User: The target is a type II toxin-antitoxin system HicB family antitoxin from Gammaproteobacteria.

Target sequence: MDIQFPAVFEPQEPSGFFVRFVDIPEAITQGEDRIECEYNGAEVLSLILEEYFETEREIPRPSANVKNAHYIAPDAEIQAALLNRWAKNNLPSNGHVVIAPPPTTKECFTKAGQAMATG

Starting nanobody, numbered sequentially along the chain: EVQLVESGGGLVRAGGSLRLSCAASLRTAWFKYGSLGWFRQDPGKEREFVAAIRGSNDSTSYPDSVKGRFTISKDNARNAVYLQMNNLKPEDTAVYYCAVGKVFSDDAERYDYWGQGTQVTVSS

Here is the predicted structure of the unmutated complex.
Amino acid sequence: MDIQFPAVFEPQEPSGFFVRFVDIPEAITQGEDRIECEYNGAEVLSLILEEYFETEREIPRPSANVKNAHYIAPDAEIQAALLNRWAKNNLPSNGHVVIAPPPTTKECFTKAGQAMATG
Amino acid sequence: EVQLVESGGGLVRAGGSLRLSCAASLRTAWFKYGSLGWFRQDPGKEREFVAAIRGSNDSTSYPDSVKGRFTISKDNARNAVYLQMNNLKPEDTAVYYCAVGKVFSDDAERYDYWGQGTQVTVSS
């Protein structure tokens, strides 16, 4: 399951891109190309979200359909914490959340909500 | 909350060595994802980049003026950052500052938290 936040890559001098997150203004970094920007973006996003957890700040939902944005996921541990935080706080799901596709037909869920592999 | 305290400065003769330490009151995320660095400053001048280490993969960066002589390292278990300074020169005389930021960079403006500084004096 991937929770992704929109980032904008802005050209900078003398080369490369400034990376900023639309919903999380403190999450800024840079990179020389798209791959580096995505890698560095995931790092800074994870850092700042962890900081928000530590200081008990409100965590905004990702903005949906941001034009020309690159949607970047934080570390899996951070994503799990976000799901728990949002489920616990019963926050509205009006942001952009990218959920992994459902498992194939050979994987089933029980009515207890556990994923069950059937072979 | 975040506190950085430098130590290990002092007077040393040219050609000598010093090891600076920075005791950091940081949460694990900053050592894992942040940039940890050293800067130096003479009175009335701008802070000069000395070294940085990327928390996520321990990549390092140095300006040409110290490359090969200075080594930055960190110890996550002790919440500490170090600067090993070898073959010291009189022009290395400055107040040395430990810093932490979100961006792996040689630009002081990219660093969010700073220590109080420790004086290093290199005599001829």

Expert: Every structure and effect on binding here comes from computation, not experiment.

User: Suppose p.Asp107Asn were present. Would the nanobody become a poorer binder?

Expert: No, it is predicted to be a far better one. In CDR3, Asp107 has no steady contact, whereas Asn107 rests against the target's last residue, Gly119, and hydrogen-bonds to its backbone. Binder Arg54 also gains backbone hydrogen bonds to target Gly113 and Ala115. A neutral amide plausibly suits this largely acidic target better than a carboxylate. This becomes the running best.

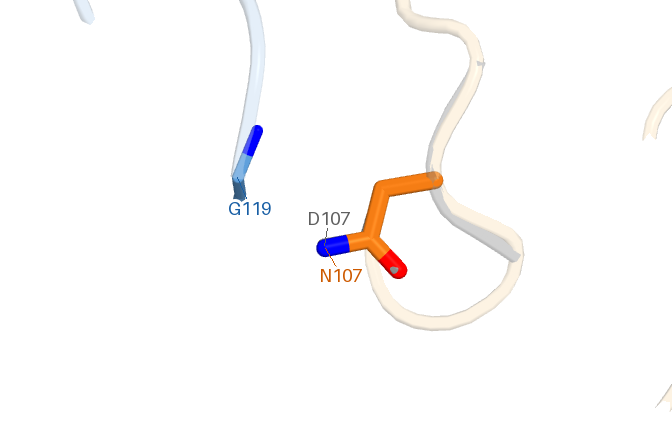
p.Asp107Asn near target Gly119, with the old binder laid onto the new pose; close-ups show old side chains gray, new ones orange and target residues blue. The close-ups each come from a single predicted structure, whose polar contacts are dashed; only those that persist from model to model count as bonds in the text.

User: Would p.Ala29Ser/p.Ser61Tyr hurt how it sticks to the target?

Expert: Yes, it's predicted to hurt badly. In CDR1, Ser29 keeps alanine's contact with target Glu50 and hydrogen-bonds to Glu51, but loses Leu47. In CDR2, Tyr61 gives up serine's contact with target Met116. Binder Arg54 and Asn57 also lose backbone hydrogen bonds around target Gly113, so a looser hold on the target's tail may be the cost. The running best stands.

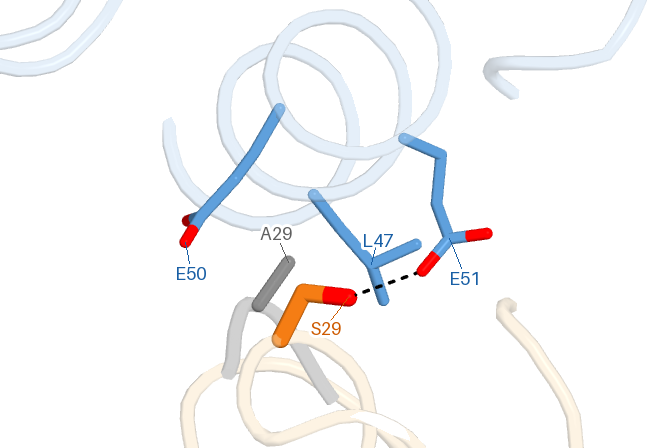
p.Ala29Ser with target Leu47, Glu50 and Glu51.

User: Is p.Arg110Ser a gain-of-affinity substitution?

Expert: No, predicted affinity falls sharply. Arg110 in CDR3 hydrogen-bonds to Gln30 on a target strand, and with serine there is no reliable model of the complex. Serine probably lacks the reach, and it also removes a positive charge. Arg110 stays.

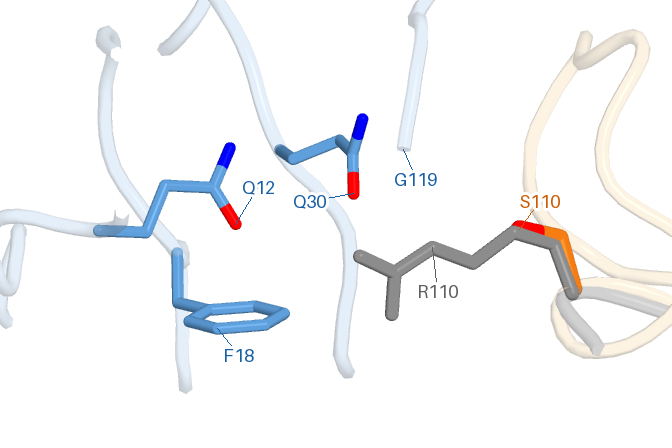
p.Arg110Ser laid onto the earlier pose, with target Gln12, Phe18, Gln30 and Gly119.

User: Is p.Trp30Tyr/p.Phe31Leu likely to be harmful to binding?

Expert: Yes, the prediction is plainly worse. Trp30 in CDR1 lies against the target's helical Leu47 and Glu51 and hydrogen-bonds to the latter, while Tyr30 keeps only Leu47. Binder Asn107 also loses its bond to target Gly119. The indole may fit this spot better, though Leu31, which like Phe31 has no steady contact, could affect the loop's shape. Neither change is kept.

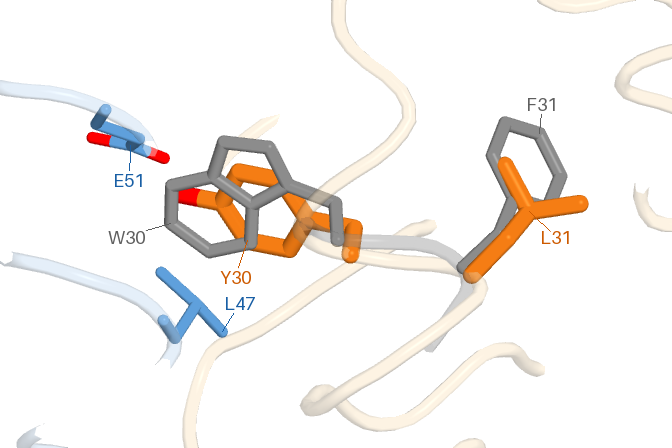
p.Trp30Tyr/p.Phe31Leu with target Leu47 and Glu51.

User: I only have budget for variants that improve binding. Does p.Tyr33Arg/p.Val103Asn qualify?

Expert: It qualifies; predicted binding goes up. In CDR1, Tyr33 touches target Ser46 and Leu47 and hydrogen-bonds to Asp75. Arg33 keeps that packing, adds Ile78, and forms salt bridges with Glu50, Asp75 and Glu77. In CDR3, Val103 merely leans on target Thr29 and Gln30, while Asn103 hydrogen-bonds to Thr29, Glu43 and the Asn40 backbone.

The pose shifts, bringing binder Thr28 into hydrogen bonds with target Glu54. Both new side chains look suited to their polar surroundings, but their shares of the gain can't be separated. This is the new running best.

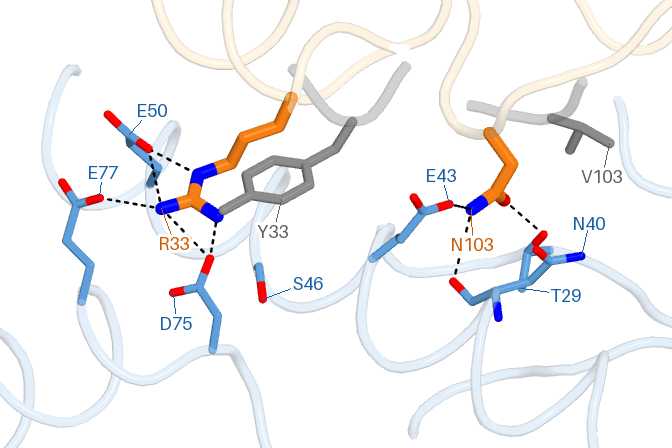
p.Tyr33Arg/p.Val103Asn with target Thr29, Asn40, Glu43, Ser46, Glu50, Asp75 and Glu77.

User: Suppose p.Lys32Ile/p.Glu109Lys were present. Would this be a poorer binder?

Expert: Yes, a much poorer one in the prediction, with no dependable pose. Lys32 in CDR1 forms salt bridges with target Glu50 and Glu77, which isoleucine cannot do. Glu109 in CDR3 has no steady contact to lose. That makes Lys32 the likelier loss, though the charge reversal may matter too. Both changes are dropped.

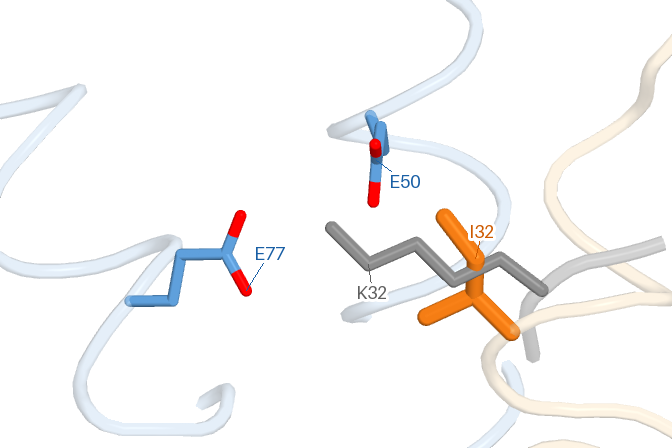
p.Lys32Ile laid onto the earlier pose, with target Glu50 and Glu77.

User: Would p.Asn103Asp hurt how it sticks?

Expert: Yes, it's expected to hurt greatly, and the complex can no longer be modelled with confidence. Aspartate has nearly the same shape, but cannot donate the hydrogen bonds that Asn103's amide offers near target Thr29, Asn40 and Glu43. Its charge probably repels Glu43 as well. Asn103 stays.

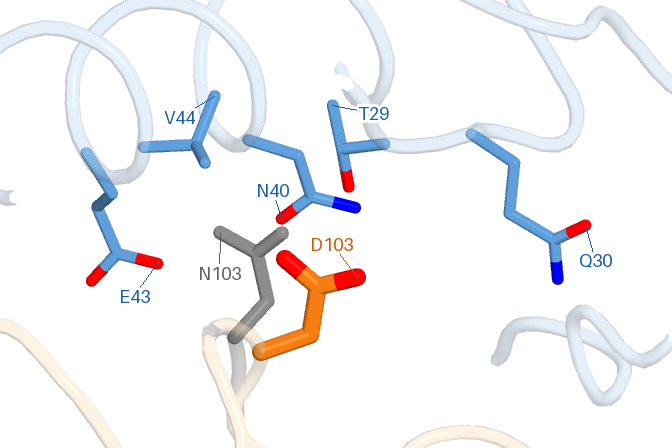
p.Asn103Asp laid onto the earlier pose, with target Thr29, Gln30, Asn40, Glu43 and Val44.

User: On the current running best, is p.Ala29Ser/p.Ser61Tyr a gain of affinity?

Expert: Yes, predicted affinity improves this time. In the shifted pose, binder Ala29 touches target Glu50 and Glu51 and bonds to Glu54 through its backbone. Ser29 keeps all that, and its hydroxyl adds a hydrogen bond to Glu54. Binder Ser56 also picks up target Glu43. Position 61 has no steady contact before or after, so the pair no longer sacrifices target Met116 or Leu47, which may explain the reversal. Both changes join the running best.

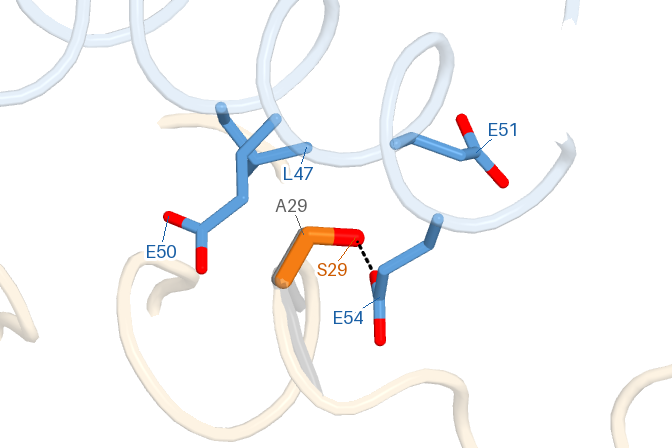
p.Ala29Ser with target Leu47, Glu50, Glu51 and Glu54.

User: Is p.Arg27Gln/p.Lys102Thr likely to be harmful?

Expert: Yes, the models suggest serious harm. In CDR1, Gln27 still touches target Glu51 and Thr55 but lacks arginine's salt bridge to Glu51. In CDR3, Thr102 keeps lysine's contact with target Val44 and adds a hydrogen bond to the Ile28 backbone, and the pose moves. Each change removes positive charge, which may outweigh that new bond. Neither is kept.

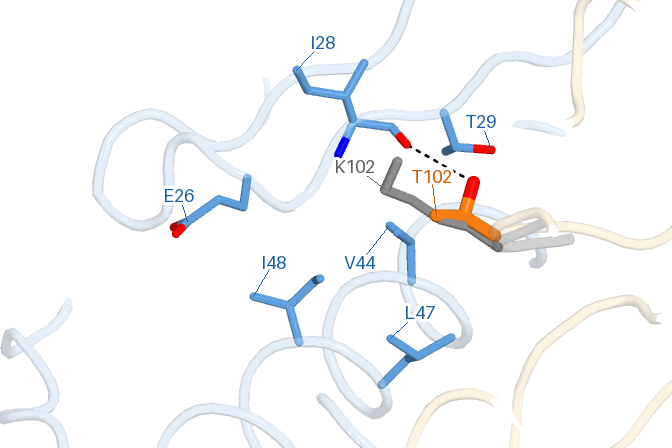
p.Lys102Thr with target Glu26, Ile28, Thr29, Val44, Leu47 and Ile48.

User: Does p.Arg33His/p.Ser56Thr earn a place in my budget?

Expert: It doesn't; predicted binding drops steeply. The binder repositions, and His33 lands by target Thr29, Asn40, Glu43 and Val44, abandoning Arg33's salt bridges to Glu50, Asp75 and Glu77. In CDR2, Thr56 loses serine's hydrogen bond to target Glu43 and only grazes the surface. Shorter, mostly neutral histidine probably cannot hold the acidic cluster, though threonine may contribute. The running best stands.

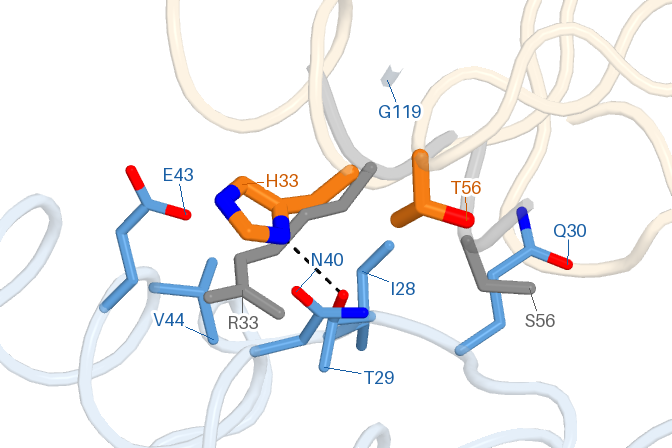
p.Arg33His/p.Ser56Thr, with the old binder laid onto the new pose, beside target Ile28, Thr29, Gln30, Asn40, Glu43, Val44 and Gly119.

User: Suppose p.Lys102Thr were present alone. Would this be a poorer binder?

Expert: Yes, it is computed to be far poorer. Thr102 still touches target Val44, but the pose shifts: binder Tyr61, Phe104 and Asp106 meet target Phe109, while binder Ser56 stops packing against target Glu43. The contacts at 102 don't explain the loss; lysine's length or charge may help set the pose. This change alone could account for the earlier drop with p.Arg27Gln. Lys102 stays.

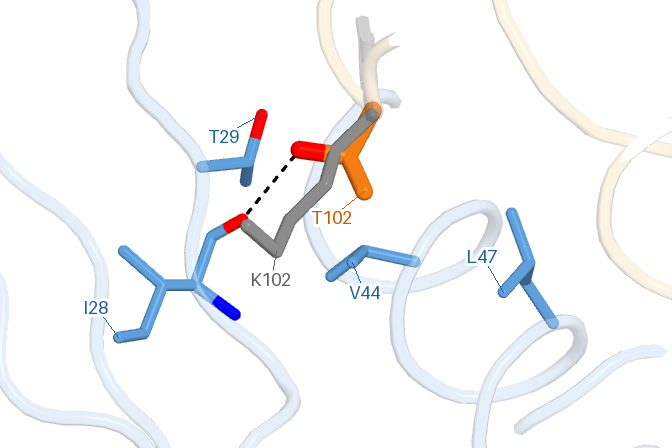
p.Lys102Thr, with the old binder laid onto the new pose, beside target Ile28, Thr29, Val44 and Leu47.

User: Would p.Ser56Gln hurt how it sticks?

Expert: No, likely no real effect on predicted binding. Gln56 stays against target Glu43 without serine's hydrogen bond, and binder Arg27 gains contact with target Glu54. That hydrogen bond therefore seems dispensable. With no clear gain, the running best keeps Ser56.

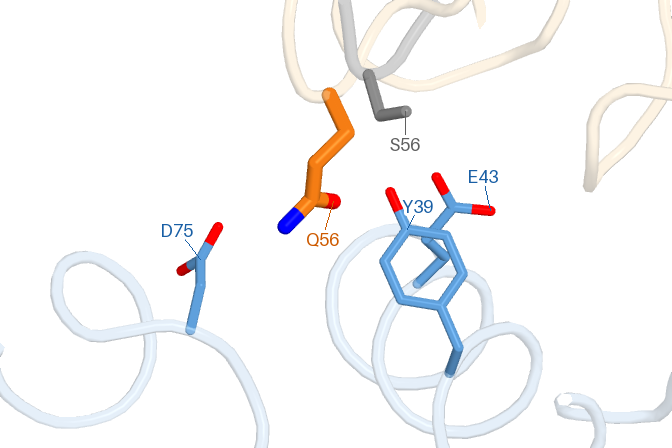
p.Ser56Gln with target Tyr39, Glu43 and Asp75.

User: Is p.Lys102Phe/p.Arg110Asp a gain of affinity?

Expert: No, expected affinity is greatly reduced, and no convincing pose emerges. Lys102 lies against target Val44, and Arg110 against target Gln30. Replacing them with a bulky ring and an acid makes CDR3 considerably more negative, probably a poor match for this target. Both positions have already proved sensitive alone, so either could be responsible. Neither change is kept.

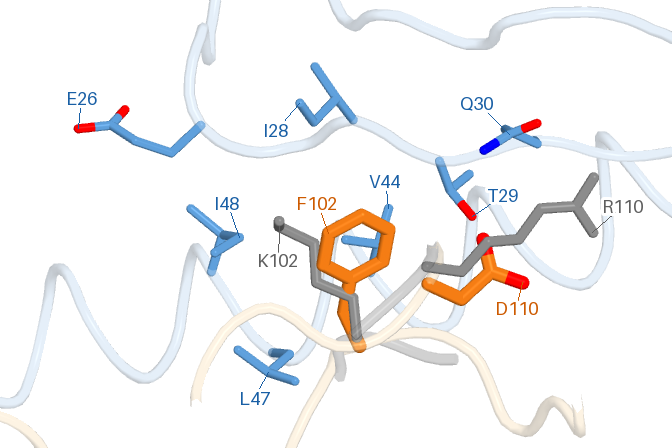
p.Lys102Phe/p.Arg110Asp laid onto the earlier pose, with target Glu26, Ile28, Thr29, Gln30, Val44, Leu47 and Ile48.

User: Is p.Arg27Gln/p.Ser56Gln likely to be harmful?

Expert: Yes, it is predicted to be very harmful, leaving the binder's placement uncertain. Glutamine can't reproduce Arg27's salt bridge to target Glu51. Since Gln56, by target Glu43, is tolerated alone, suspicion falls on losing Arg27, though the changes could interact. The running best stands.

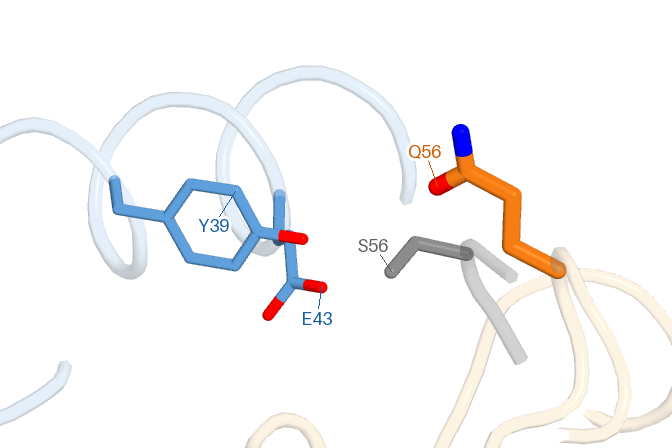
p.Ser56Gln laid onto the earlier pose, with target Tyr39 and Glu43.

User: Does p.Arg54Met/p.Ser56Phe qualify for my budget?

Expert: It doesn't; predicted binding falls a long way, with no trustworthy pose. In CDR2, Arg54 rests against target Tyr39 and forms a salt bridge with Glu43, which also accepts Ser56's hydrogen bond. Two hydrophobic replacements would leave that carboxylate without these partners, a plausible cause, though neither is examined alone. Both are dropped.

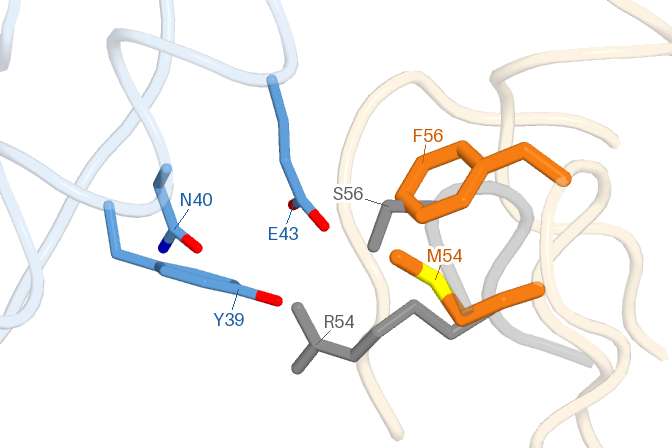
p.Arg54Met/p.Ser56Phe laid onto the earlier pose, with target Tyr39, Asn40 and Glu43.

User: Which design comes out best overall?

Expert: The one carrying p.Ala29Ser/p.Tyr33Arg/p.Ser61Tyr/p.Val103Asn/p.Asp107Asn. It is predicted to bind far better than the start, with a confidently modelled interface.

Its sequence: EVQLVESGGGLVRAGGSLRLSCAASLRTSWFKRGSLGWFRQDPGKEREFVAAIRGSNDSTYYPDSVKGRFTISKDNARNAVYLQMNNLKPEDTAVYYCAVGKNFSDNAERYDYWGQGTQVTVSS

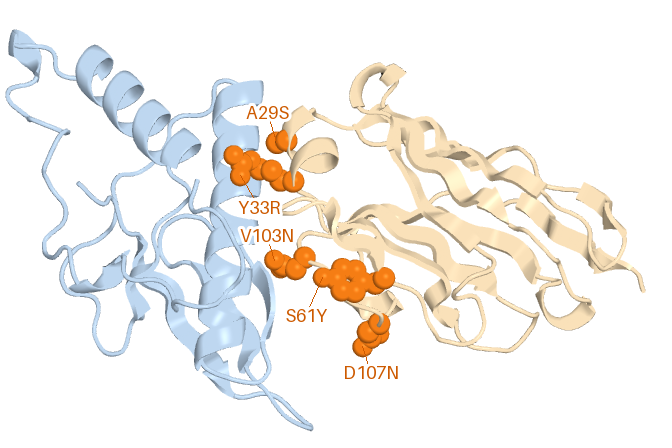
The whole final complex, with the target pale blue, the binder pale orange and side chains that differ from the start as orange spheres.

User: What does this target want from a binder?

Expert: The predictions favor long, positive side chains facing its acidic surface. Binder Arg33 meets target Glu50, Asp75 and Glu77, with Lys32 sharing the glutamates, while binder Arg27 pairs with target Glu51 and binder Arg54 with target Glu43. In CDR3, they favor keeping Lys102 by target Val44 and Arg110 by target Gln30, although neither forms a salt bridge.

Neutral hydrogen-bond donors fill in: binder Thr28 and Ser29 at target Glu54, and binder Asn103 among target Thr29, Asn40 and Glu43. Binder Trp30 supplies a broad ring against target Leu47 and Glu51. Position 56 accepts serine or glutamine, and asparagine is favored over aspartate at 107, though it has no steady contact in the final model.

The predictions disfavor stripping those positive charges, placing an acid at 103, or making the binder hydrophobic at both 54 and 56. They also suggest judging each change in its current pose, since the same pair can lose on one background and gain on another.